Biochemist: The target is the bacterial UPF0235 protein IMF03_03240: MSNQPESAVSTYVRDSDQGVVLKVQVQTRASRDEVVGPHGDALKIRITAAPVAGAANKHLLKFLAKKLKVARSQMSITSGATSRAKSIAIEGISAEEVRQRLTRKGFKI

The starting antibody Fv, numbered sequentially along each chain, is: VH: QVQLQESGPGLVKPSQTLSLTCTVSAYSNESYLRVNWIRQHPGKGLEWIGYIRSSGSTKYNPSLKSRVTISRDTSKNQFSLKLSSVTAADTAVYYCARFELPKHGRSWGQGTTLTVSS VL: DIQMTQSPSSLSASVGDRVTITCRASQNIYNELAWYQQKPGKVPKPLIYSASNLQSGVPSRFSGSGSGTDFTLTISSLQPEDVATYFCHQGYDSLTTFGAGTKLELK

In silico complex, binder last:
Amino acid sequence: MSNQPESAVSTYVRDSDQGVVLKVQVQTRASRDEVVGPHGDALKIRITAAPVAGAANKHLLKFLAKKLKVARSQMSITSGATSRAKSIAIEGISAEEVRQRLTRKGFKI
Amino acid sequence: QVQLQESGPGLVKPSQTLSLTCTVSAYSNESYLRVNWIRQHPGKGLEWIGYIRSSGSTKYNPSLKSRVTISRDTSKNQFSLKLSSVTAADTAVYYCARFELPKHGRSWGQGTTLTVSS
Amino acid sequence: DIQMTQSPSSLSASVGDRVTITCRASQNIYNELAWYQQKPGKVPKPLIYSASNLQSGVPSRFSGSGSGTDFTLTISSLQPEDVATYFCHQGYDSLTTFGAGTKLELK
């Protein structure tokens, strides 16, 4: 019961003192919004938005909030606001829940 | 903003179980609550004890895990800390705290002093 | 556990001095470091979040800098009310840890 062997290789999300921190690598101007998959220590995400600072960030957070079933007010970009590599703090969810909601098996929206 | 307040007996004898309560006052935006217990020994720094989520799931500092239980009474919006087999080394000010998203800051209770005296 | 090594353990300074306190993490914590002020008999008061962002209501003479493993709290011009103990706090890991504190005294 204490031994849970899954999720050993995923490093894009971790539990933190405020909830989780999700590391993403964002590609703009994509044909659709999608979670691509692990890419180094981040999660690669494609979004359709143009690479316009605040607008791309708003689009990214809206997409992720929907996928993770959390409110926008639970989320904050904590680093990389002007970079394609970003860290997003999310309260009210665990790293395991994030992984489950972003896998094909555990994610039905 | 969330307000937290600790309460407890003030004095406990060695080998007994200390029992502290954190009462949380939330106004309208609450449902994702994570309550931390933190203590501060006399003249020393802060030590994280553990947390409990509103779901009831817990995590404990490995150094204390064998002696600590954190629980929730949802009907009273209260969270409790129990630490068993106390010694003088457990004398400290005990805080409950909520850590919010970085820019919203961190909410701490006023603390309650717990003395273990033979 | 992520160790937070804070220095100096104490220091004395005069009103108007620039004060610098440092904190070193045992591993990369990116910018996930907070600074607190604690006066005797009081709860820790947040000063800085995410390494460099001033908490609401905190005087602008306080600032934070650094990322990765090395972090600095600066008071640009010490005031009498700044006499306190200062702690750093890593929020990177849910097993959160604190520096041992820096006791700041007035000369």
């Amino acid at each position: 019961m204490s031994n849970q062997p899954e999720s050993a290789v995923s490093t894009y999300v971790r539990d933190s003192d405020q909830g989780v921190v999700l590391k993403v690598q964002v590609q703009t101007r994509a044909s659709r919004d999608e979670v691509v998959g692990p890419h180094g220590d981040a999660l690669k995400i494609r979004i359709t938005a143009a690479p316009v600072a605040g607008a791309a960030n708003k689009h990214l957070l809206k997409f992720l909030a929907k996928k993770l079933k959390v409110a926008r007010s639970q989320m904050s970009i904590t680093s990389g606001a002007t970079s394609r590599a970003k860290s997003i703090a999310i309260e009210g969810i665990s790293a395991e829940e994030v992984r489950q909601r972003l896998t094909r098996k555990g994610f039905k929206i | 903003q969330v307000q937290l307040q600790e309460s407890g007996p003030g004095l406990v004898k060695p080998s007994q179980t200390l029992s502290l309560t954190c009462t949380v006052s939330a106004y309208s935006n609450e449902s994702y609550l994570r309550v931390n217990w933190i203590r501060q020994h006399p003249g020393k720094g802060l030590e994280w004890i553990g947390y409990i989520r509103s779901s009831g799931s817990t995590k404990y500092n490995p150094s204390l895990k064998s002696r600590v239980t954190i629980s929730r009474d949802t009907s009273k919006n209260q969270f409790s800390l129990k630490l068993s087999s106390v010694t003088a080394a457990d004398t400290a000010v005990y805080y409950c705290a909520r850590f919010e998203l970085p820019k919203h800051g961190r909410s701490w209770g006023q603390g309650t002093t717990l003395t273990v005296s033979s | 556990d992520i160790q937070m090594t804070q220095s100096p353990s104490s220091l004395s300074a005069s009103v108007g001095d620039r004060v610098t306190i440092t904190c070193r993490a045992s591993q990369n914590i990116y910018n996930e470091l907070a600074w607190y002020q604690q006066k005797p008999g009081k709860v820790p008061k947040p000063l800085i979040y995410s390494a460099s962002n001033l908490q609401s209501g905190v005087p602008s003479r306080f600032s934070g800098s650094g990322s990765g493993t090395d972090f600095t709290l600066t008071i640009s011009s010490l005031q009498p009310e700044d006499v306190a103990t200062y702690f750093c706090h890593q929020g990177y890991d849910s097993l959160t840890t604190f520096g041992a504190g820096t006791k700041l005294e007035l000369k």

Structural biologist: Every structure and outcome here comes from computation, not from measurement.

Biochemist: The first round changes heavy proline 102 to lysine, light asparagine 31 to aspartate, light glutamate 32 to phenylalanine and light tyrosine 92 to phenylalanine. What happens?

Structural biologist: Heavy Pro102 rests against target Gln18 and Thr78, light Asn31 hydrogen-bonds to that threonine's backbone, and light Glu32 and Tyr92 hold target Arg14. The variant ranks far worse than the start, our reference. It cannot be placed reliably, so the cause is unclear.

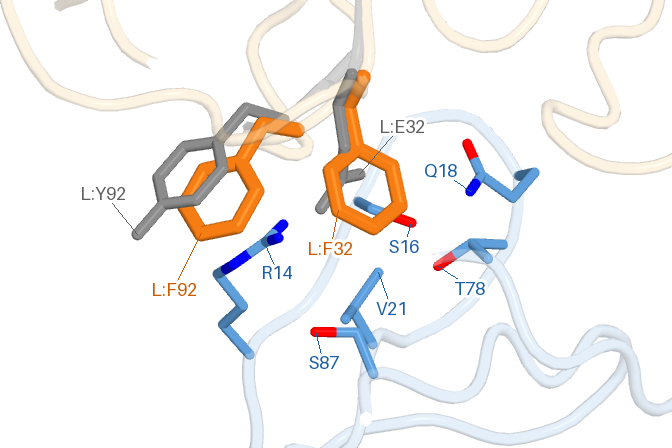
Light tyrosine 92 and glutamate 32 to phenylalanine, overlaid on the reference near target Arg14, with old side chains gray, new ones orange and target residues blue. Each close-up shows one of several predicted models, with close polar atoms joined by dashes; the text goes by what most predictions agree on, which may be fewer bonds.

Biochemist: What about heavy leucine 101 to asparagine with light asparagine 31 to histidine?

Structural biologist: Heavy Leu101 nestles among target Gln74, Met75, Ser76, Ala89 and Glu91, while light Asn31 bonds to target Thr78. Predicted binding is reduced. Heavy Asn101 only grazes target Glu91, and light His31 target Ser79. A polar amide probably suits the leucine's partly nonpolar patch poorly, though either replacement could contribute.

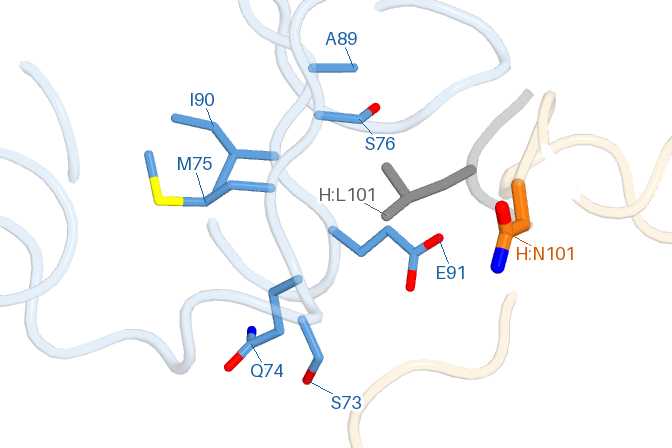
Heavy leucine 101 to asparagine, near target Met75, Ala89 and Glu91.

Biochemist: And heavy arginine 98 to aspartate, heavy proline 102 to isoleucine, light glycine 91 to serine and light serine 94 to asparagine?

Structural biologist: Heavy Arg98 forms a salt bridge with target Glu91, and heavy Pro102 meets target Gln18 and Thr78. Light Gly91 and Ser94 bond backbone to backbone with target Asp17 and Asp15, respectively. This set is predicted to be very harmful. No dependable arrangement emerges, but an aspartate near target Glu91 could turn attraction into repulsion.

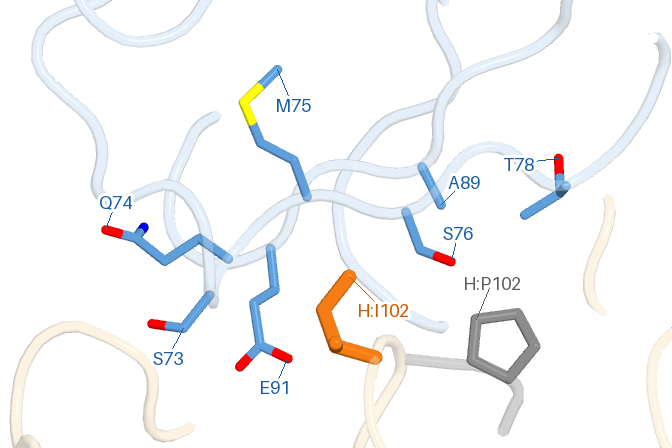
Heavy proline 102 to isoleucine, overlaid on the reference near target Ser76 and Thr78.

Biochemist: Next come heavy arginine 106 to threonine, light glycine 91 to threonine, light serine 94 to isoleucine and light threonine 96 to asparagine.

Structural biologist: Target Asp17 has a salt bridge to heavy Arg106, a backbone bond to light Gly91 and faint contact with light Thr96. Light Ser94 lies against target Asp15 and Ser16. The variant is predicted to bind much worse. Its placement is uncertain, but disturbing several partners of one aspartate may be costly.

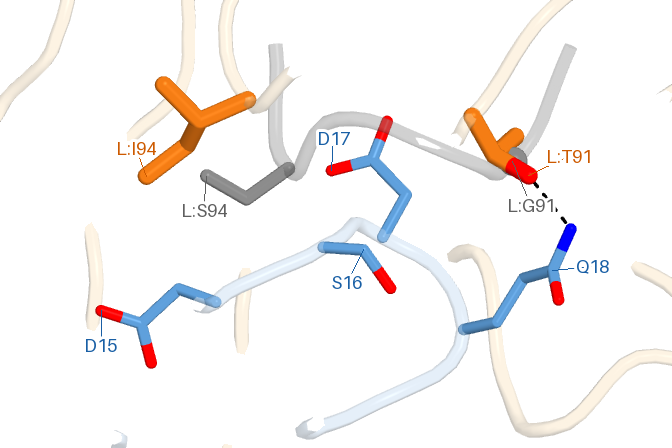
Light serine 94 to isoleucine and glycine 91 to threonine, beside target Asp15 through Gln18.

Biochemist: What if the light chain alone changes, with glycine 91 to alanine, tyrosine 92 to phenylalanine, aspartate 93 to arginine and serine 94 to glycine?

Structural biologist: This stretch of CDR-L3 follows target Arg14 through Asp17, largely using backbone hydrogen bonds. Predicted binding is sharply reduced, with no trustworthy complex to inspect. Backbone bonds depend on loop shape, which moving a glycine might alter.

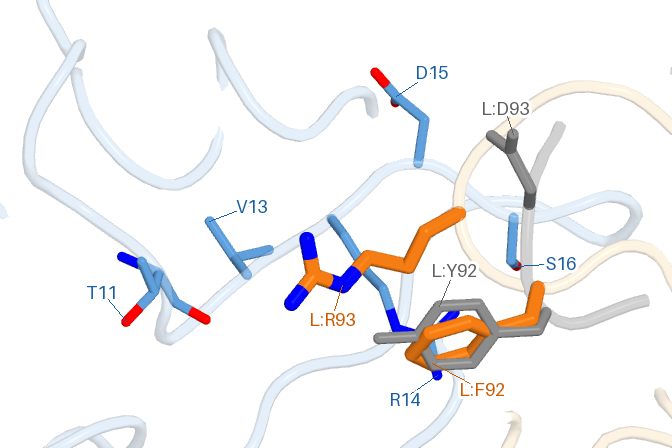
Light tyrosine 92 to phenylalanine and aspartate 93 to arginine, overlaid on the reference near target Arg14 and Asp15.

Biochemist: How about heavy tyrosine 32 to glycine, heavy leucine 101 to isoleucine, light tyrosine 92 to phenylalanine and light aspartate 93 to isoleucine?

Structural biologist: Heavy Tyr32 leans on target Gln74 and Gly92, and heavy Leu101 covers the patch around target Met75. Light Tyr92 holds target Arg14, while light Asp93 skims the adjoining loop. The combination ranks far worse. Its geometry is unresolved, so lost packing from the heavy-chain ring is only one possibility.

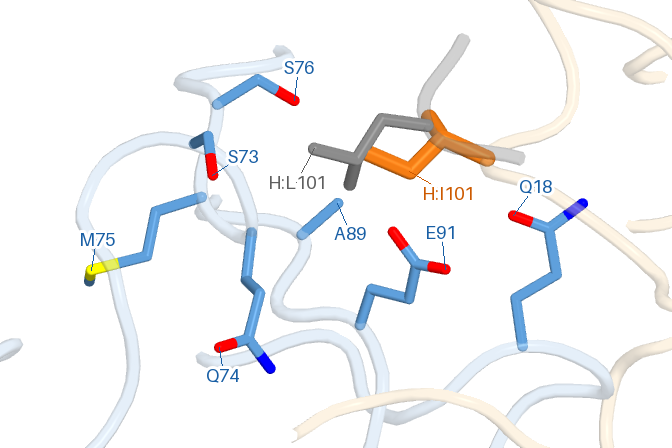
Heavy leucine 101 to isoleucine, near target Met75, Ser76 and Ala89.

Biochemist: And heavy tyrosine 32 to aspartate with light serine 94 to asparagine?

Structural biologist: The tyrosine contacts target Gln74 and Gly92, the serine target Asp15 and Ser16. The pair is predicted to impair binding, and the new contacts are too uncertain to explain why. The start remains the reference.

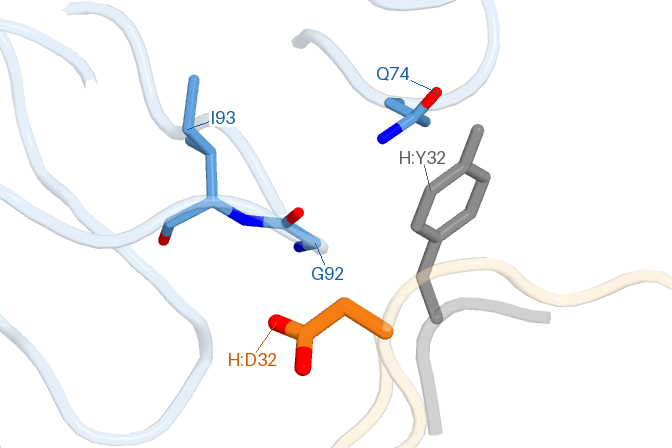
Heavy tyrosine 32 to aspartate, overlaid on the reference near target Gln74 and Gly92.

Biochemist: What comes of heavy leucine 101 to valine and heavy proline 102 to lysine?

Structural biologist: These CDR-H3 residues cover the target's Met75 patch and its Gln18 and Thr78, respectively. The variant is predicted to bind better and becomes the reference. Heavy Val101 keeps most of the patch and a backbone bond to target Glu91, and adds target Gln18. Heavy Lys102 reaches target Ser73. A compact hydrophobic residue on a less constrained loop may fit better, but neither replacement is tested alone.

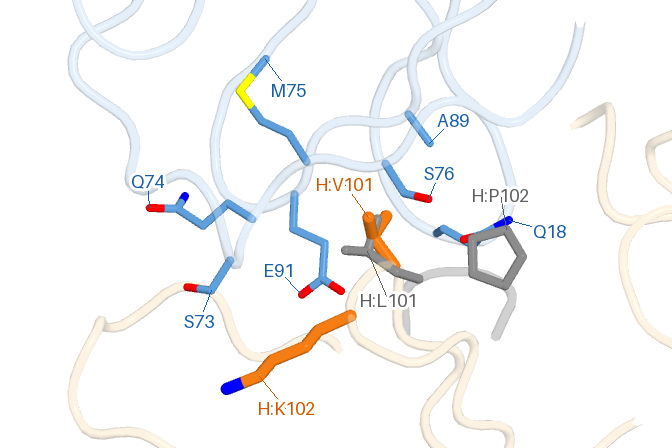
Heavy leucine 101 to valine and proline 102 to lysine, near target Gln18, Ser73 and Met75.

Biochemist: Then come heavy tyrosine 32 to asparagine, heavy arginine 53 to tyrosine, light glutamate 32 to tryptophan and light serine 94 to glycine.

Structural biologist: In this reference, heavy Tyr32 meets target Gln74, Glu91 and Gly92, while heavy Arg53 just brushes target Ser94. Light Glu32 pairs with target Arg14, and light Ser94 touches target Asp15 and Ser16. Predicted binding is improved, and all four carry forward.

Heavy Asn32 bonds to the backbone of target Gly92. Heavy Tyr53 lies along target Gly92 through Ser94, bonding to the Ile93 backbone. Light Trp32 spreads over target Arg14, Ser16, Gln18 and Val21, while light Gly94 makes little contact. Elsewhere, heavy Tyr51 and Lys59 engage target Asp15, and heavy Arg98 loses its salt bridge. Together, the new packing and bonds plausibly outweigh the lost charge pairs.

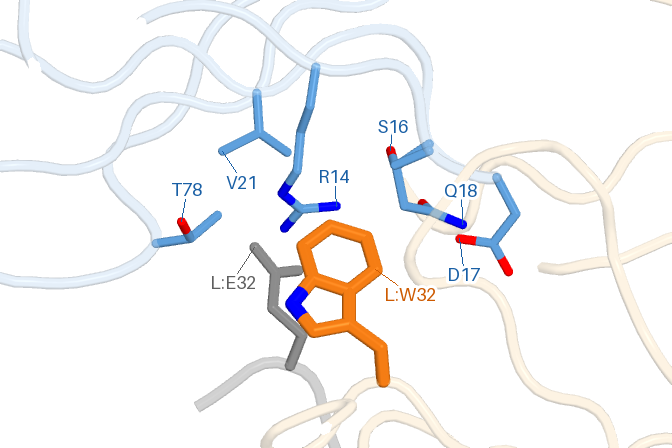
Light glutamate 32 to tryptophan, near target Arg14, Gln18 and Val21.

Biochemist: What about heavy phenylalanine 99 to leucine and light tyrosine 92 to lysine?

Structural biologist: Heavy Phe99 sits against target Asp17, and light Tyr92 against target Arg14. This round is predicted to impair binding severely. Without a credible complex, I can only suggest lost aromatic packing or repulsion between the lysine and that arginine.

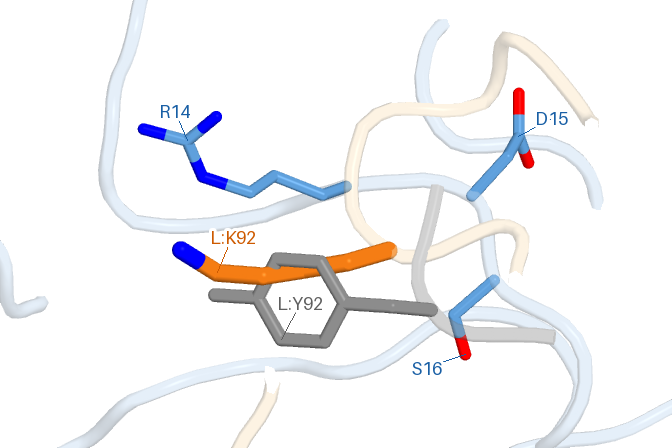
Light tyrosine 92 to lysine, beside target Arg14.

Biochemist: And heavy arginine 34 to asparagine with heavy phenylalanine 99 to asparagine?

Structural biologist: Heavy Arg34 makes a salt bridge with target Asp15 and bonds to the target's Ser16 backbone, while heavy Phe99 contacts target Asp17 and Gln18. The result ranks far worse. The antibody shifts, leaving heavy Asn34 grazing target Glu91 and Gly92, although heavy Asn99 still reaches target Asp17 and Gln18. The original pair probably helps position the antibody on this acidic loop.

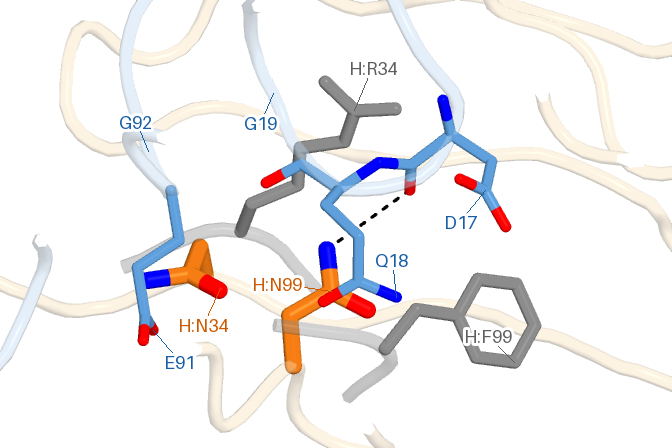
Heavy phenylalanine 99 and arginine 34 to asparagine, with the reference overlaid on the new pose near target Asp17, Gln18 and Glu91.

Biochemist: Suppose we change heavy arginine 34 to leucine and light tyrosine 92 to histidine?

Structural biologist: The arginine holds target Asp15 and Ser16, the tyrosine target Arg14. The pair is predicted to be harmful. Light His92 keeps that contact and adds a hydrogen bond, whereas heavy Leu34 only skims the target loop and heavy Tyr51 loses target Asp15. That points toward the missing arginine without isolating it.

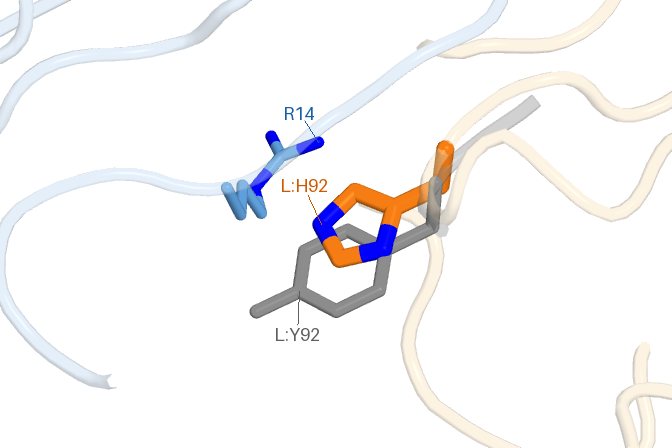
Light tyrosine 92 to histidine, beside target Arg14.

Biochemist: How do heavy glutamate 100 to asparagine and light tryptophan 32 to aspartate fare?

Structural biologist: Heavy Glu100 lies against target Gln18 and Glu91, and light Trp32 covers target Arg14, Ser16, Gln18 and Val21. Predicted binding is greatly reduced. Heavy Asn100 still meets target Glu91. Light Asp32 bonds to target Ser16 but sits near target Asp17, and heavy Arg34 loses its salt bridge. Trading a broad ring for a repelling charge likely contributes.

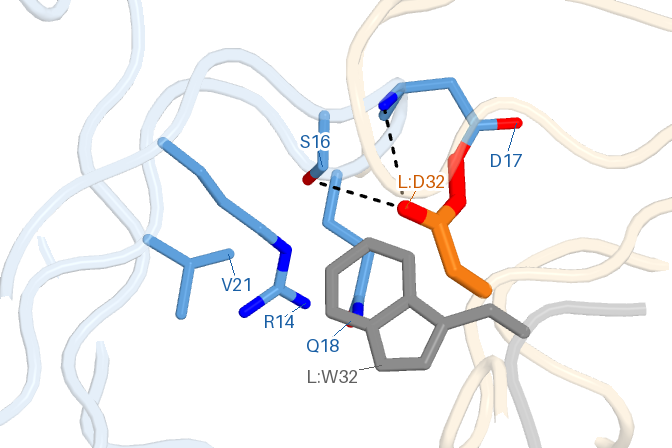
Light tryptophan 32 to aspartate, near target Ser16, Asp17 and Val21.

Biochemist: And heavy glutamate 100 to arginine with light aspartate 93 to threonine?

Structural biologist: The glutamate again adjoins target Gln18 and Glu91, while the aspartate only brushes target Arg14 through Ser16. This pair is predicted to be helpful and joins the reference. Heavy Arg100 forms a salt bridge with target Glu91 and a backbone bond to target Gln18, and heavy Val101 regains packing around target Met75. Light Thr93 stays peripheral. Turning like charges into opposite ones is a plausible reason, though removing the light-chain acid may also help.

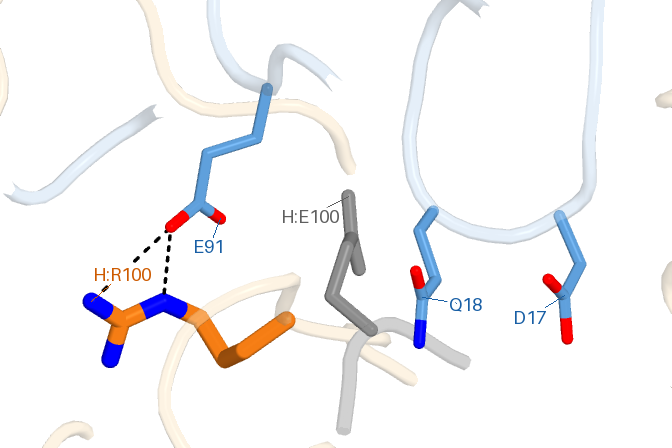
Heavy glutamate 100 to arginine, near target Gln18 and Glu91.

Biochemist: What of heavy tyrosine 51 to arginine, heavy tyrosine 53 to tryptophan, light glycine 94 to arginine and light threonine 96 to asparagine?

Structural biologist: Heavy Tyr51 bonds to target Asp15, and heavy Tyr53 to the target's Ile93 backbone. Both light residues sit at the fringe of target Asp17. The variant is predicted to bind far worse. No convincing placement results, but the larger side chains might crowd the interface.

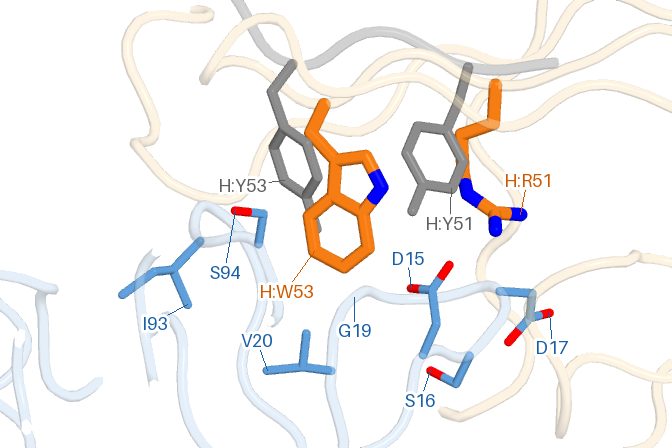
Heavy tyrosine 53 to tryptophan and tyrosine 51 to arginine, overlaid on the reference near target Asp15 and Ile93.

Biochemist: Next are heavy tyrosine 53 to phenylalanine, light glycine 91 to serine, light tyrosine 92 to glycine and light glycine 94 to serine.

Structural biologist: Heavy Tyr53 lines target Gly92 through Ser94, and the light residues follow target Arg14 through Asp17. This set ranks far worse. The modelled complex is unreliable, so the missing hydroxyl, the missing ring and an altered loop shape all remain possible causes.

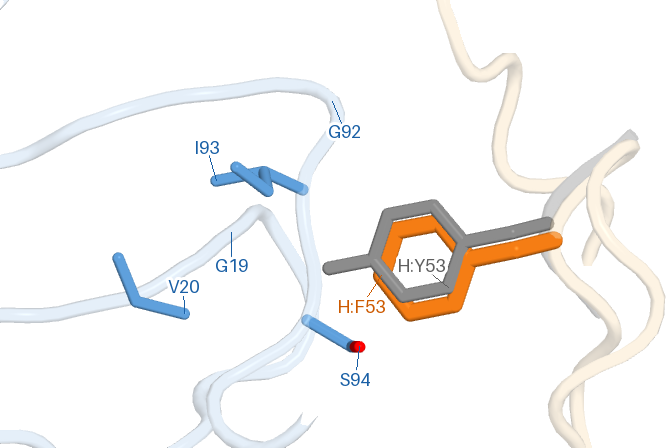
Heavy tyrosine 53 to phenylalanine, beside target Gly92, Ile93 and Ser94.

Biochemist: And heavy arginine 106 to lysine with light glycine 91 to leucine?

Structural biologist: Both hold target Asp17, by a salt bridge and a backbone bond respectively. The replacements are predicted to be very harmful. Heavy Lys106 finds no lasting partner, light Leu91 meets target Gln18 instead, and heavy Asn32 and Tyr53 lose target Gly92. Lysine may lack the arginine's geometry, or leucine's bulk may displace the loop.

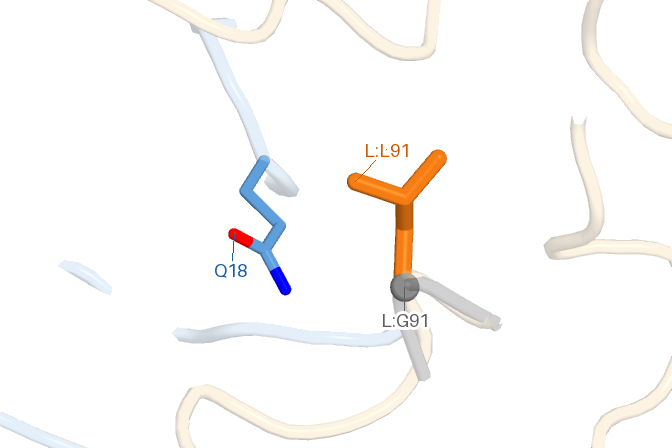
Light glycine 91 to leucine, with the reference overlaid on the new pose near target Gln18.

Biochemist: Which design ranks best overall?

Structural biologist: The reference from round fourteen, which is predicted to bind far better than the start. It carries heavy Asn32, Tyr53, Arg100, Val101 and Lys102, with light Trp32, Thr93 and Gly94: VH: QVQLQESGPGLVKPSQTLSLTCTVSAYSNESNLRVNWIRQHPGKGLEWIGYIYSSGSTKYNPSLKSRVTISRDTSKNQFSLKLSSVTAADTAVYYCARFRVKKHGRSWGQGTTLTVSS VL: DIQMTQSPSSLSASVGDRVTITCRASQNIYNWLAWYQQKPGKVPKPLIYSASNLQSGVPSRFSGSGSGTDFTLTISSLQPEDVATYFCHQGYTGLTTFGAGTKLELK

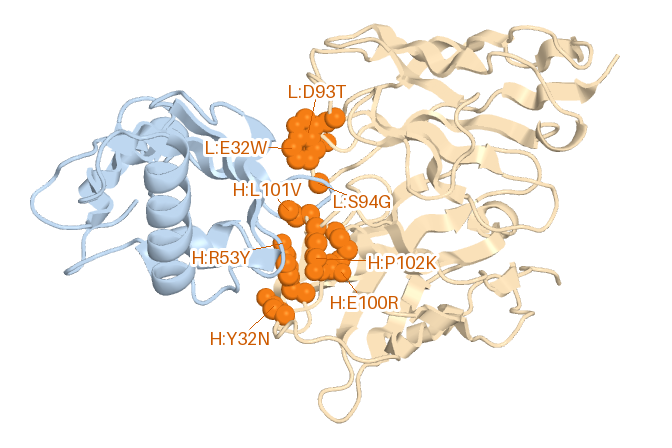
The whole final complex, with the target pale blue, the antibody pale orange and side chains that differ from the start as orange spheres.

Biochemist: So what does this target want from a binder?

Structural biologist: The predictions favor positive partners for its acids: heavy Arg34 and Lys59 for target Asp15, heavy Arg106 for target Asp17, and heavy Arg100 for target Glu91. They favor aromatic side chains along target Arg14 through Gln18, supplied by heavy Tyr51 and Phe99 and light Trp32 and Tyr92. Compact, hydrophobic heavy Val101 suits the patch around target Met75 and Ala89, while heavy Asn32 and Tyr53 offer hydrogen bonds to the target backbone at Gly92 and Ile93.

Because the replacements come in groups, each preference is an inference. With that caution, the predictions favor keeping glycine at light position 91, and avoiding an acid near target Asp17, a polar residue at heavy position 101, or the loss of the arginines that hold the target's acidic loop.